The target is 2-amino-4-hydroxy-6-hydroxymethyldihydropteridine pyrophosphokinase from Gammaproteobacteria: MTRAYVSIGSNIEPARHVRHAVAALRERFDPLAISPVYETPAVGFDGDNFYNLVVGFDTELPPERLTEIFHAIEAEAGRRRGGKRFSARTLDIDLLTWGDTVRESPPPALPRGEILKYAFVLKPLADLAPAAVHPTAGRTYAELWHGFTGDGGLQRRDLALEG

The starting design is a 79-residue minibinder: NKLREKLLREFYKEVEKAAKIVSDDPEDIEFLKESTKDFEKYIEMAGNNNEVMEYVFDFFKKDVEDMLEDYMLAKRKAQ

In silico complex, binder last:
Amino acid sequence: MTRAYVSIGSNIEPARHVRHAVAALRERFDPLAISPVYETPAVGFDGDNFYNLVVGFDTELPPERLTEIFHAIEAEAGRRRGGKRFSARTLDIDLLTWGDTVRESPPPALPRGEILKYAFVLKPLADLAPAAVHPTAGRTYAELWHGFTGDGGLQRRDLALEG
Amino acid sequence: NKLREKLLREFYKEVEKAAKIVSDDPEDIEFLKESTKDFEKYIEMAGNNNEVMEYVFDFFKKDVEDMLEDYMLAKRKAQ
């Protein structure tokens, strides 16, 4: 059993797509730990606000099998491939960490670099797993959030994700 | 801008590596060409805003990685 943390993001019908993703993940991974949902503005250019959250679960599956499952869930939500407008995402489900594994290849790269870069990843992860240690930074997510510059424009959203 | 030059260099390396992996798939090669064109557009439109440049890079790098993951899954299923 390995602990996995996974980010979920959407800025197209985000409440509906986030609910879809959580329901699909709960069907496969039980118990599923779920962070608060945060709403954030699109970065840099015009776009709809994102909803972001993190989920956690224990699994015997390797990262490649998890990625396969996540891509299937994204496809169910009508994910569009290349040639798209920048900043438009129906649903993104990304593996953030898989235990203490550190690797740059093969994909997915672990831990995911966005954890340390973006409030919309770090904050929900720190809410969910404050005492867990980032595999390369060597600090807890609570400590990393305390030292994080800015809040990324995050606003907590009360979204019903149970049942 | 030194950050833009660095990110362009890094993105081209990612695309070159991906192109070698998916060289037998014309649709994936076309995807890489279109993604490169879009990245160049948006990294320039970011001006000198370092946070936006980093986000644009991460956004397009993720698209390349997702394409690679799909390619590898498809190859595994075709066995």
């Amino acid at each position: 059993m390995t602990r996995a943390y996974v980010s979920i993001g959407s800025n197209i019908e985000p409440a509906r797509h986030v609910r879809h993703a959580v329901a699909a993940l709960r069907e496969r991974f039980d118990p599923l730990a779920i962070s608060p949902v945060y709403e954030t503005p699109a970065v840099g250019f015009d776009g709809d606000n994102f909803y972001n959250l993190v989920v956690g679960f224990d699994t015997e599956l390797p990262p490649e099998r998890l990625t396969e499952i996540f891509h299937a869930i994204e496809a169910e939500a009508g994910r569009r491939r290349g040639g798209k407008r920048f900043s438009a995402r129906t649903l993104d489900i990304d593996l953030l960490t898989w235990g203490d594994t550190v690797r740059e290849s093969p994909p997915p790269a672990l831990p995911r670099g966005e954890i340390l870069k973006y409030a919309f990843v770090l904050k929900p992860l720190a809410d969910l797993a404050p005492a867990a240690v980032h595999p390369t930074a060597g600090r807890t997510y609570a400590e990393l959030w305390h030292g994080f510059t800015g809040d990324g424009g995050l606003q907590r959203r009360d979204l019903a994700l149970e049942g | 801008n030194k950050l833009r030059e660095k990110l362009l260099r890094e993105f081209y390396k990612e695309v070159e590596k991906a192109a070698k992996i998916v060289s037998d798939d014309p649709e994936d090669i076309e995807f890489l060409k279109e993604s490169t064109k879009d990245f160049e557009k948006y990294i320039e439109m970011a001006g000198n805003n370092n946070e936006v440049m980093e986000y644009v890079f991460d956004f397009f790098k993720k698209d390349v990685e997702d394409m690679l993951e799909d390619y590898m899954l498809a190859k595994r299923k075709a066995q």

The site is formed largely by target loops. It includes a hydrophobic patch (Val43, Phe45, Phe86, Tyr118, Phe120), a charged region (Arg89, Asp92, Asp94, Arg112, Lys117) and a mixed surface (Thr67, Glu68, His71, Pro107). Binder helix 3 spans these areas, with support from helix 2. All structures are modeled, and every effect on binding is a prediction rather than a measurement. Each variant carries one binder substitution and is compared with the parent sequence, the best design up to that point.

D58A removes an aspartate that forms a salt bridge with target Lys117 and a hydrogen bond with target Tyr118, close to the like-charged target Glu114. In this binder, the substitution sharply reduces predicted binding. The complex can no longer be modeled reliably, suggesting that these polar contacts help anchor helix 3.

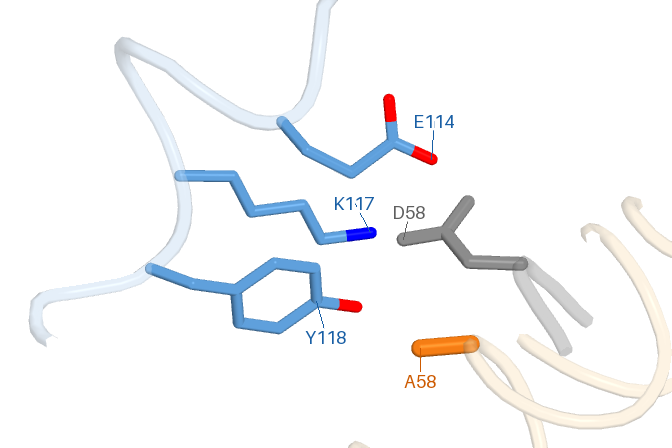
D58A with target Glu114, Lys117 and Tyr118; in close-ups the old side chain is gray, the new one orange and target residues blue. Here and below, any dashes link polar atoms that lie close in one sampled model; the text counts only contacts that most of the models share.

E65R reverses the charge of a glutamate paired with target Arg112. The model indicates impaired binding. The new arginine finds no stable partner, and binder Lys62 stops packing against target Asp94. Losing the salt bridge is the likely cost.

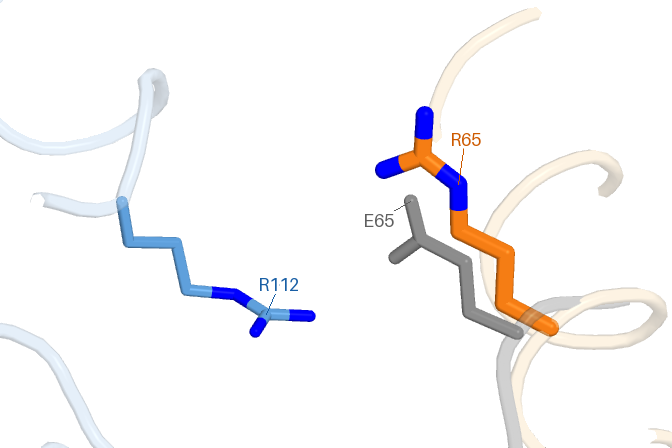
E65R with target Arg112.

M72Y replaces a methionine resting against target Pro107. With it, the modeled binder appears to bind about as tightly. The tyrosine touches both Pro106 and Pro107 of the target, but the wider contact seems to add little.

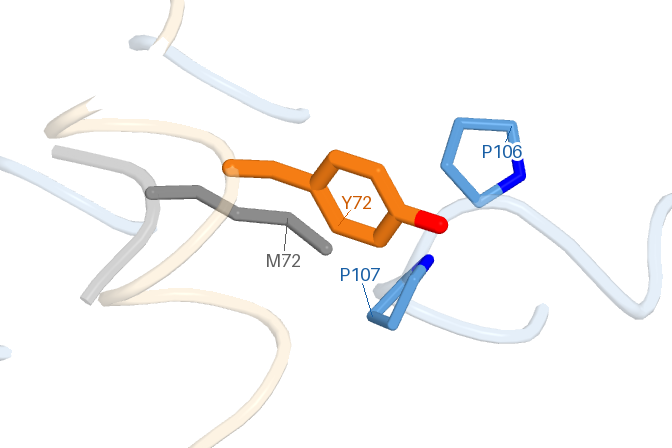
M72Y beside target Pro106 and Pro107.

Y42R changes a helix 2 tyrosine that lies against target Phe45 and Phe86. Its predicted effect is weaker binding. The arginine hydrogen-bonds to the backbone of target Gly44 and pairs with target Asp46. Binder Phe59 gains contact with target Phe45, but binder Met45 and Val52 lose theirs, and binder Tyr55 leaves target Val43. The polar gains probably cannot repay the lost hydrophobic packing.

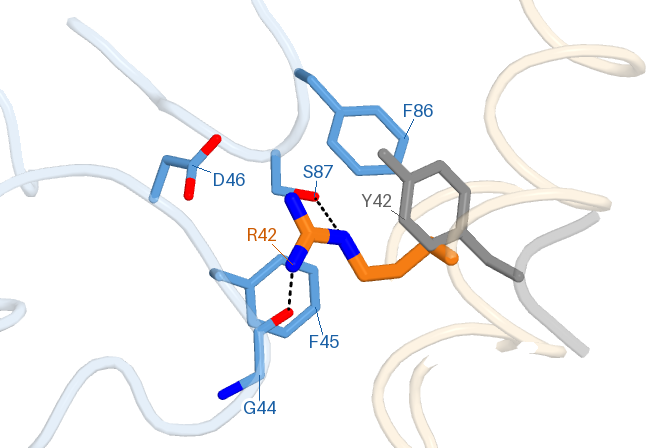
Y42R with target Gly44, Phe45, Asp46, Phe86 and Ser87.

D63Y substitutes tyrosine for an aspartate salt-bridged to target Arg89. In this binder, it greatly reduces computed binding. No reliable bound arrangement emerges, so the lost charge and the added bulk are both possible causes.

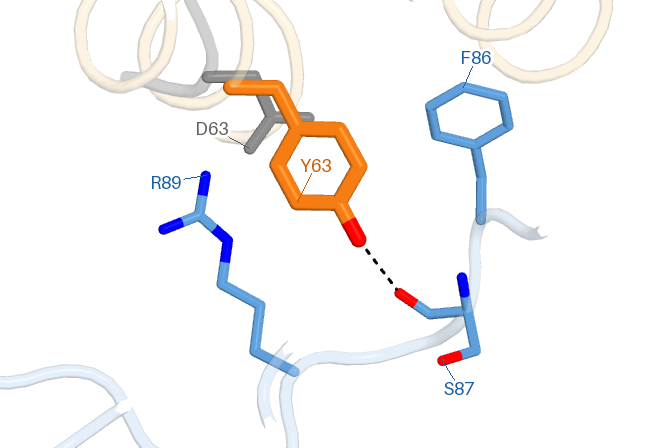
D63Y with target Phe86, Ser87 and Arg89.

A46G removes a helix 2 methyl group that only grazes target Phe45. The model reports impaired binding. Glycine makes no lasting target contact, and its flexibility may also destabilize the helix.

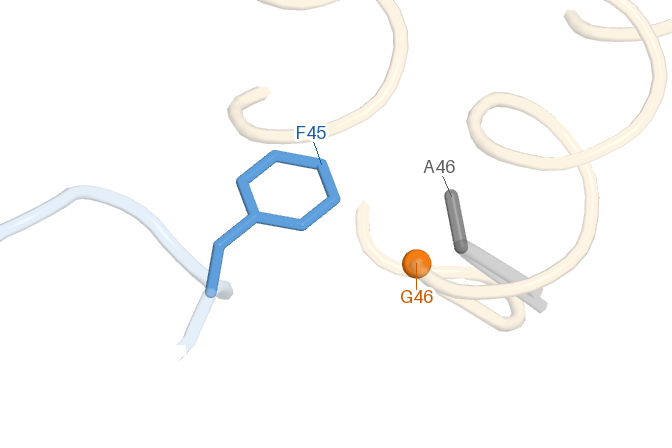
A46G near target Phe45.

E65K puts lysine in place of the glutamate that pairs with target Arg112. With it, the binder is predicted to bind less tightly. The lysine has no steady partner, binder Lys62 loses its packing against target Asp94, and binder Lys77 loses its salt bridge to target Glu68. Together with E65R, this suggests a preference for negative charge here.

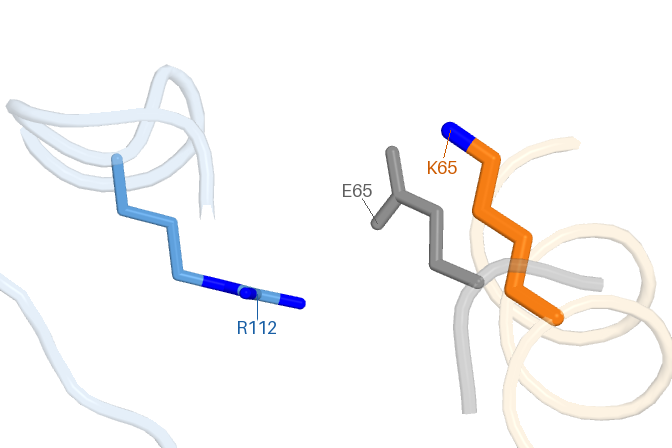
E65K with target Arg112.

K37E reverses a helix 2 charge that has no persistent contact with the target. The substitution scarcely moves predicted binding. Glutamate also stays clear of the target, which probably explains the tolerance.

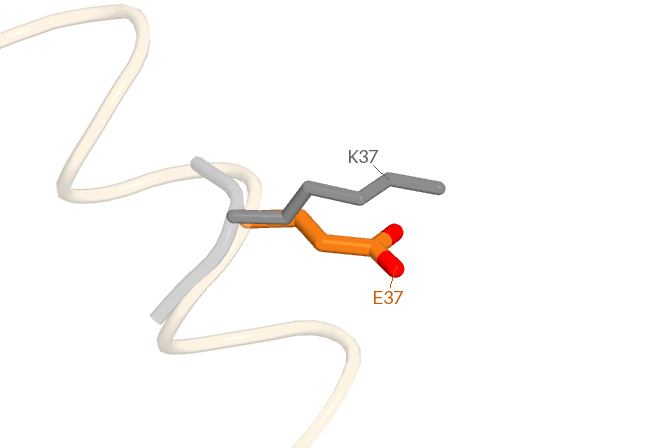
K37E, with no target residue close enough to be drawn.

L73I exchanges a leucine lying against target Glu68 for its isomer. In this binder, the change boosts predicted binding, and the variant becomes the parent sequence. Isoleucine touches the same residue, so the contacts do not explain the gain.

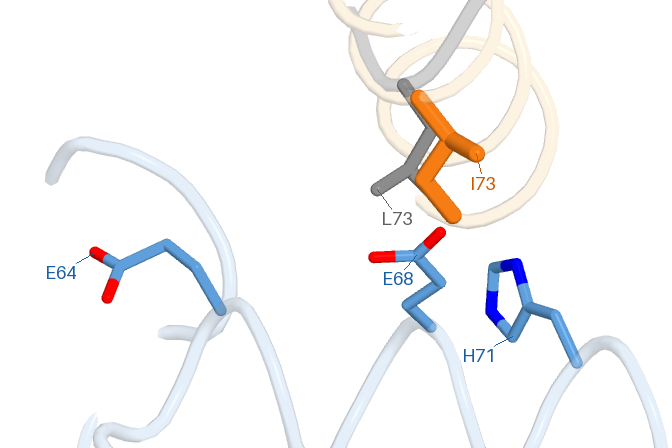
L73I with target Glu64, Glu68 and His71.

D70Y replaces an aspartate that, in the new parent sequence, hydrogen-bonds to target His71 and pairs with target Arg81. The computed result is impaired binding. Tyrosine rests against that histidine but makes neither polar interaction, the probable source of the penalty. Packing also disappears between binder Phe31 and target Arg81, and between binder Glu69 and target His71.

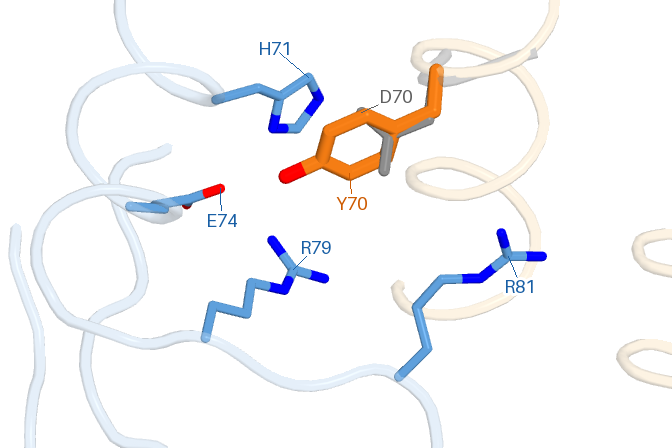
D70Y with target His71, Glu74, Arg79 and Arg81.

D58N neutralizes the aspartate that engages target Lys117 and Tyr118. With it, the modeled binder appears to bind less tightly. Asparagine keeps the hydrogen bond and packing with target Tyr118 but loses the salt bridge, suggesting that the charge matters. Neighboring contacts also shift: among other changes, binder Tyr55 stops packing against target Tyr118 and Phe120, while binder Lys61 pairs with target Glu114.

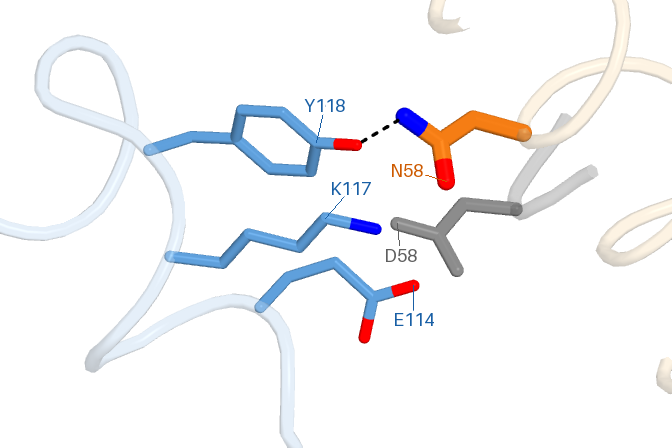
D58N with target Glu114, Lys117 and Tyr118.

K77N replaces a lysine salt-bridged to target Glu68. Predicted binding stays about level, and the substitution is not carried forward. Asparagine hydrogen-bonds to the same glutamate, which may compensate for the lost ion pair.

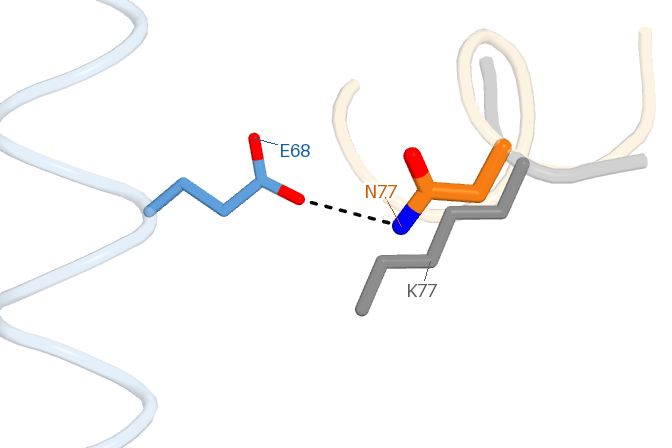
K77N beside target Glu68.

I73E introduces an acid where isoleucine lies against target Glu68. In this binder, it reduces expected binding. The new side chain still touches that residue, but the neighboring negative charges probably repel.

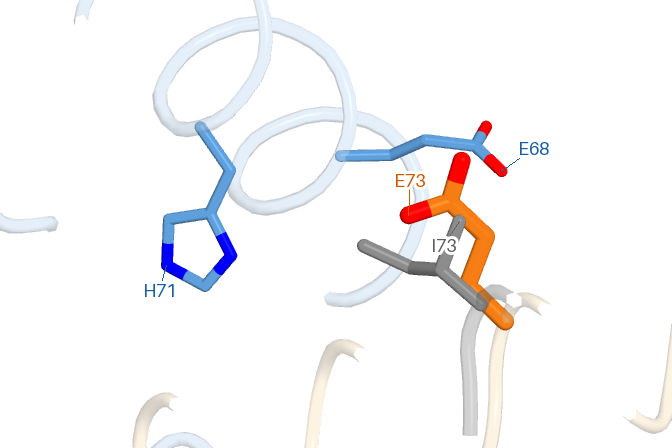
I73E with target Glu68 and His71.

E51F replaces a helix 3 glutamate that has no stable target contact. The model indicates improved binding, and the substitution joins L73I in the parent sequence. The ring settles against target Val43 and Tyr118. This extra coverage of the hydrophobic patch likely outweighs a loss of packing between binder Lys62 and target Asp92.

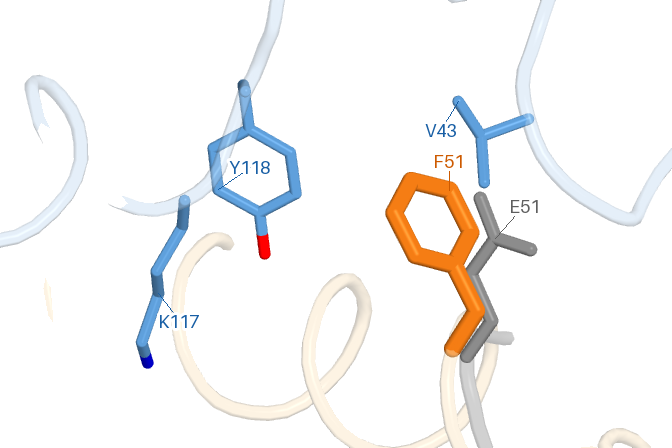
E51F with target Val43, Lys117 and Tyr118.

I73Y places an aromatic ring where isoleucine meets target Glu68. With it, the binder is predicted to bind about as tightly, and isoleucine is retained. Tyrosine keeps that contact, while binder Asp63 gains a salt bridge to target Arg79 and binder Asp66 packs against target His71. The position seems to have room for a larger uncharged residue.

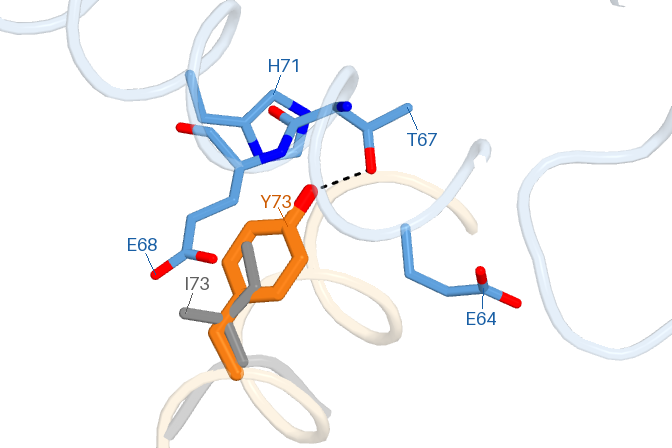
I73Y with target Glu64, Thr67, Glu68 and His71.

F51L swaps the ring lying against target Val43 and Tyr118 for a smaller aliphatic group. Its modeled effect is weaker binding. Leucine holds neither contact, and binder Lys62 now sits near the like-charged target Arg112. Hydrophobicity alone seems insufficient without the ring's reach.

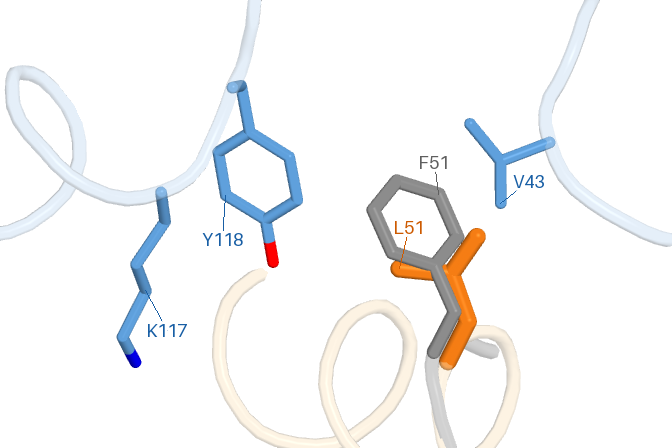
F51L with target Val43, Lys117 and Tyr118.

E69I replaces a glutamate that touches target Thr67, His71 and Pro107 and hydrogen-bonds to the histidine. In this binder, it boosts predicted binding and enters the parent sequence. Isoleucine keeps the packing and extends it to target Pro108, while binder Asp66 gains a hydrogen bond and packing with target His71. A nonpolar side chain probably suits the prolines better, with the histidine still finding a polar partner.

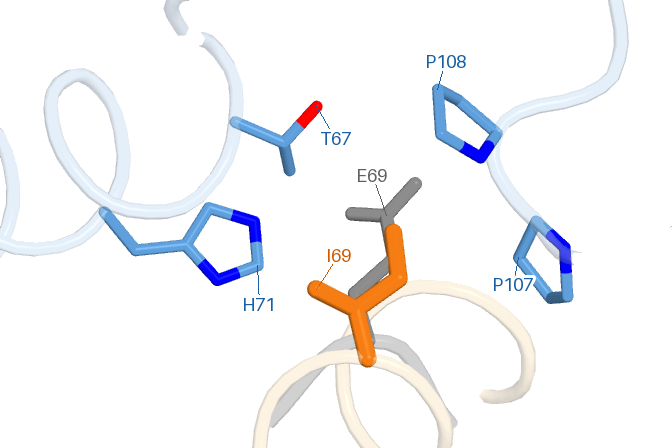
E69I with target Thr67, His71, Pro107 and Pro108.

D58F puts phenylalanine in place of the aspartate that bonds with target Lys117 and Tyr118. The model reports severely impaired binding, so the parent sequence stands. The ring lies against target Glu114, Tyr118 and Phe120 but makes neither polar interaction. Binder Val52 shifts from target Gly44 to Val43, and binder Tyr55 and Phe59 lose packing against target Tyr118 and Ser87, respectively. Across the substitutions here, losing both polar interactions appears costlier than losing only the salt bridge.

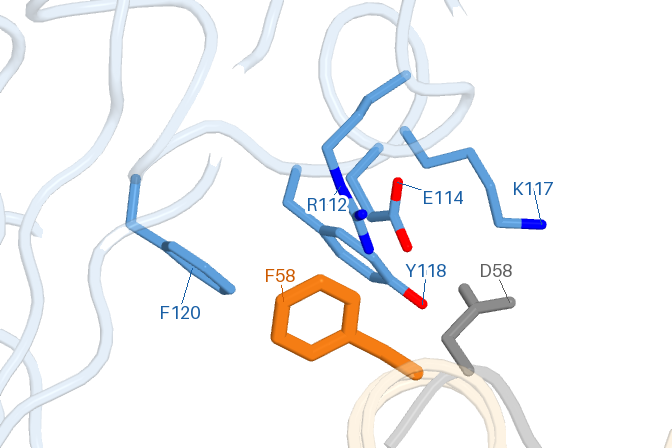
D58F with target Arg112, Glu114, Lys117, Tyr118 and Phe120.

The best design combines E51F, E69I and L73I, has a confidently modeled interface, and ranks far above the start in predicted binding: NKLREKLLREFYKEVEKAAKIVSDDPEDIEFLKESTKDFEKYIEMAGNNNFVMEYVFDFFKKDVEDMLIDYMIAKRKAQ

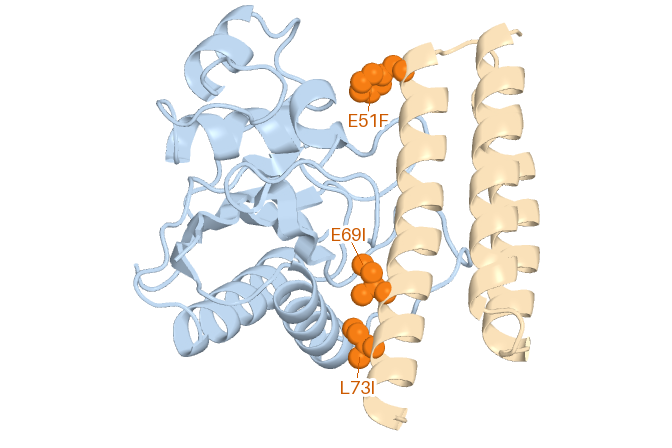
The final complex, with the target pale blue, the binder pale orange and the side chains that differ from the start as orange spheres.

The predictions favor a binder that covers the target's hydrophobic patch with aromatic rings and meets its basic residues with acids. Binder Tyr42 and Phe51 serve the patch, alongside Tyr55, Phe59 and Phe60, whose roles rest on modeled contacts alone. Binder Asp58, Asp63, Glu65 and Asp70 pair with target Lys117, Arg89, Arg112 and Arg81, respectively, and the largest predicted losses come at positions 58 and 63. Farther along helix 3, the models prefer isoleucine at 69, beside the target's prolines, and isoleucine or tyrosine at 73. Binder positions 37, 72 and 77 tolerate the changes tried. The predictions argue against removing those four acids, placing positive charge at 42 or 65, putting an acid at 73 beside target Glu68, shrinking the ring at 51 to leucine, or introducing glycine at 46.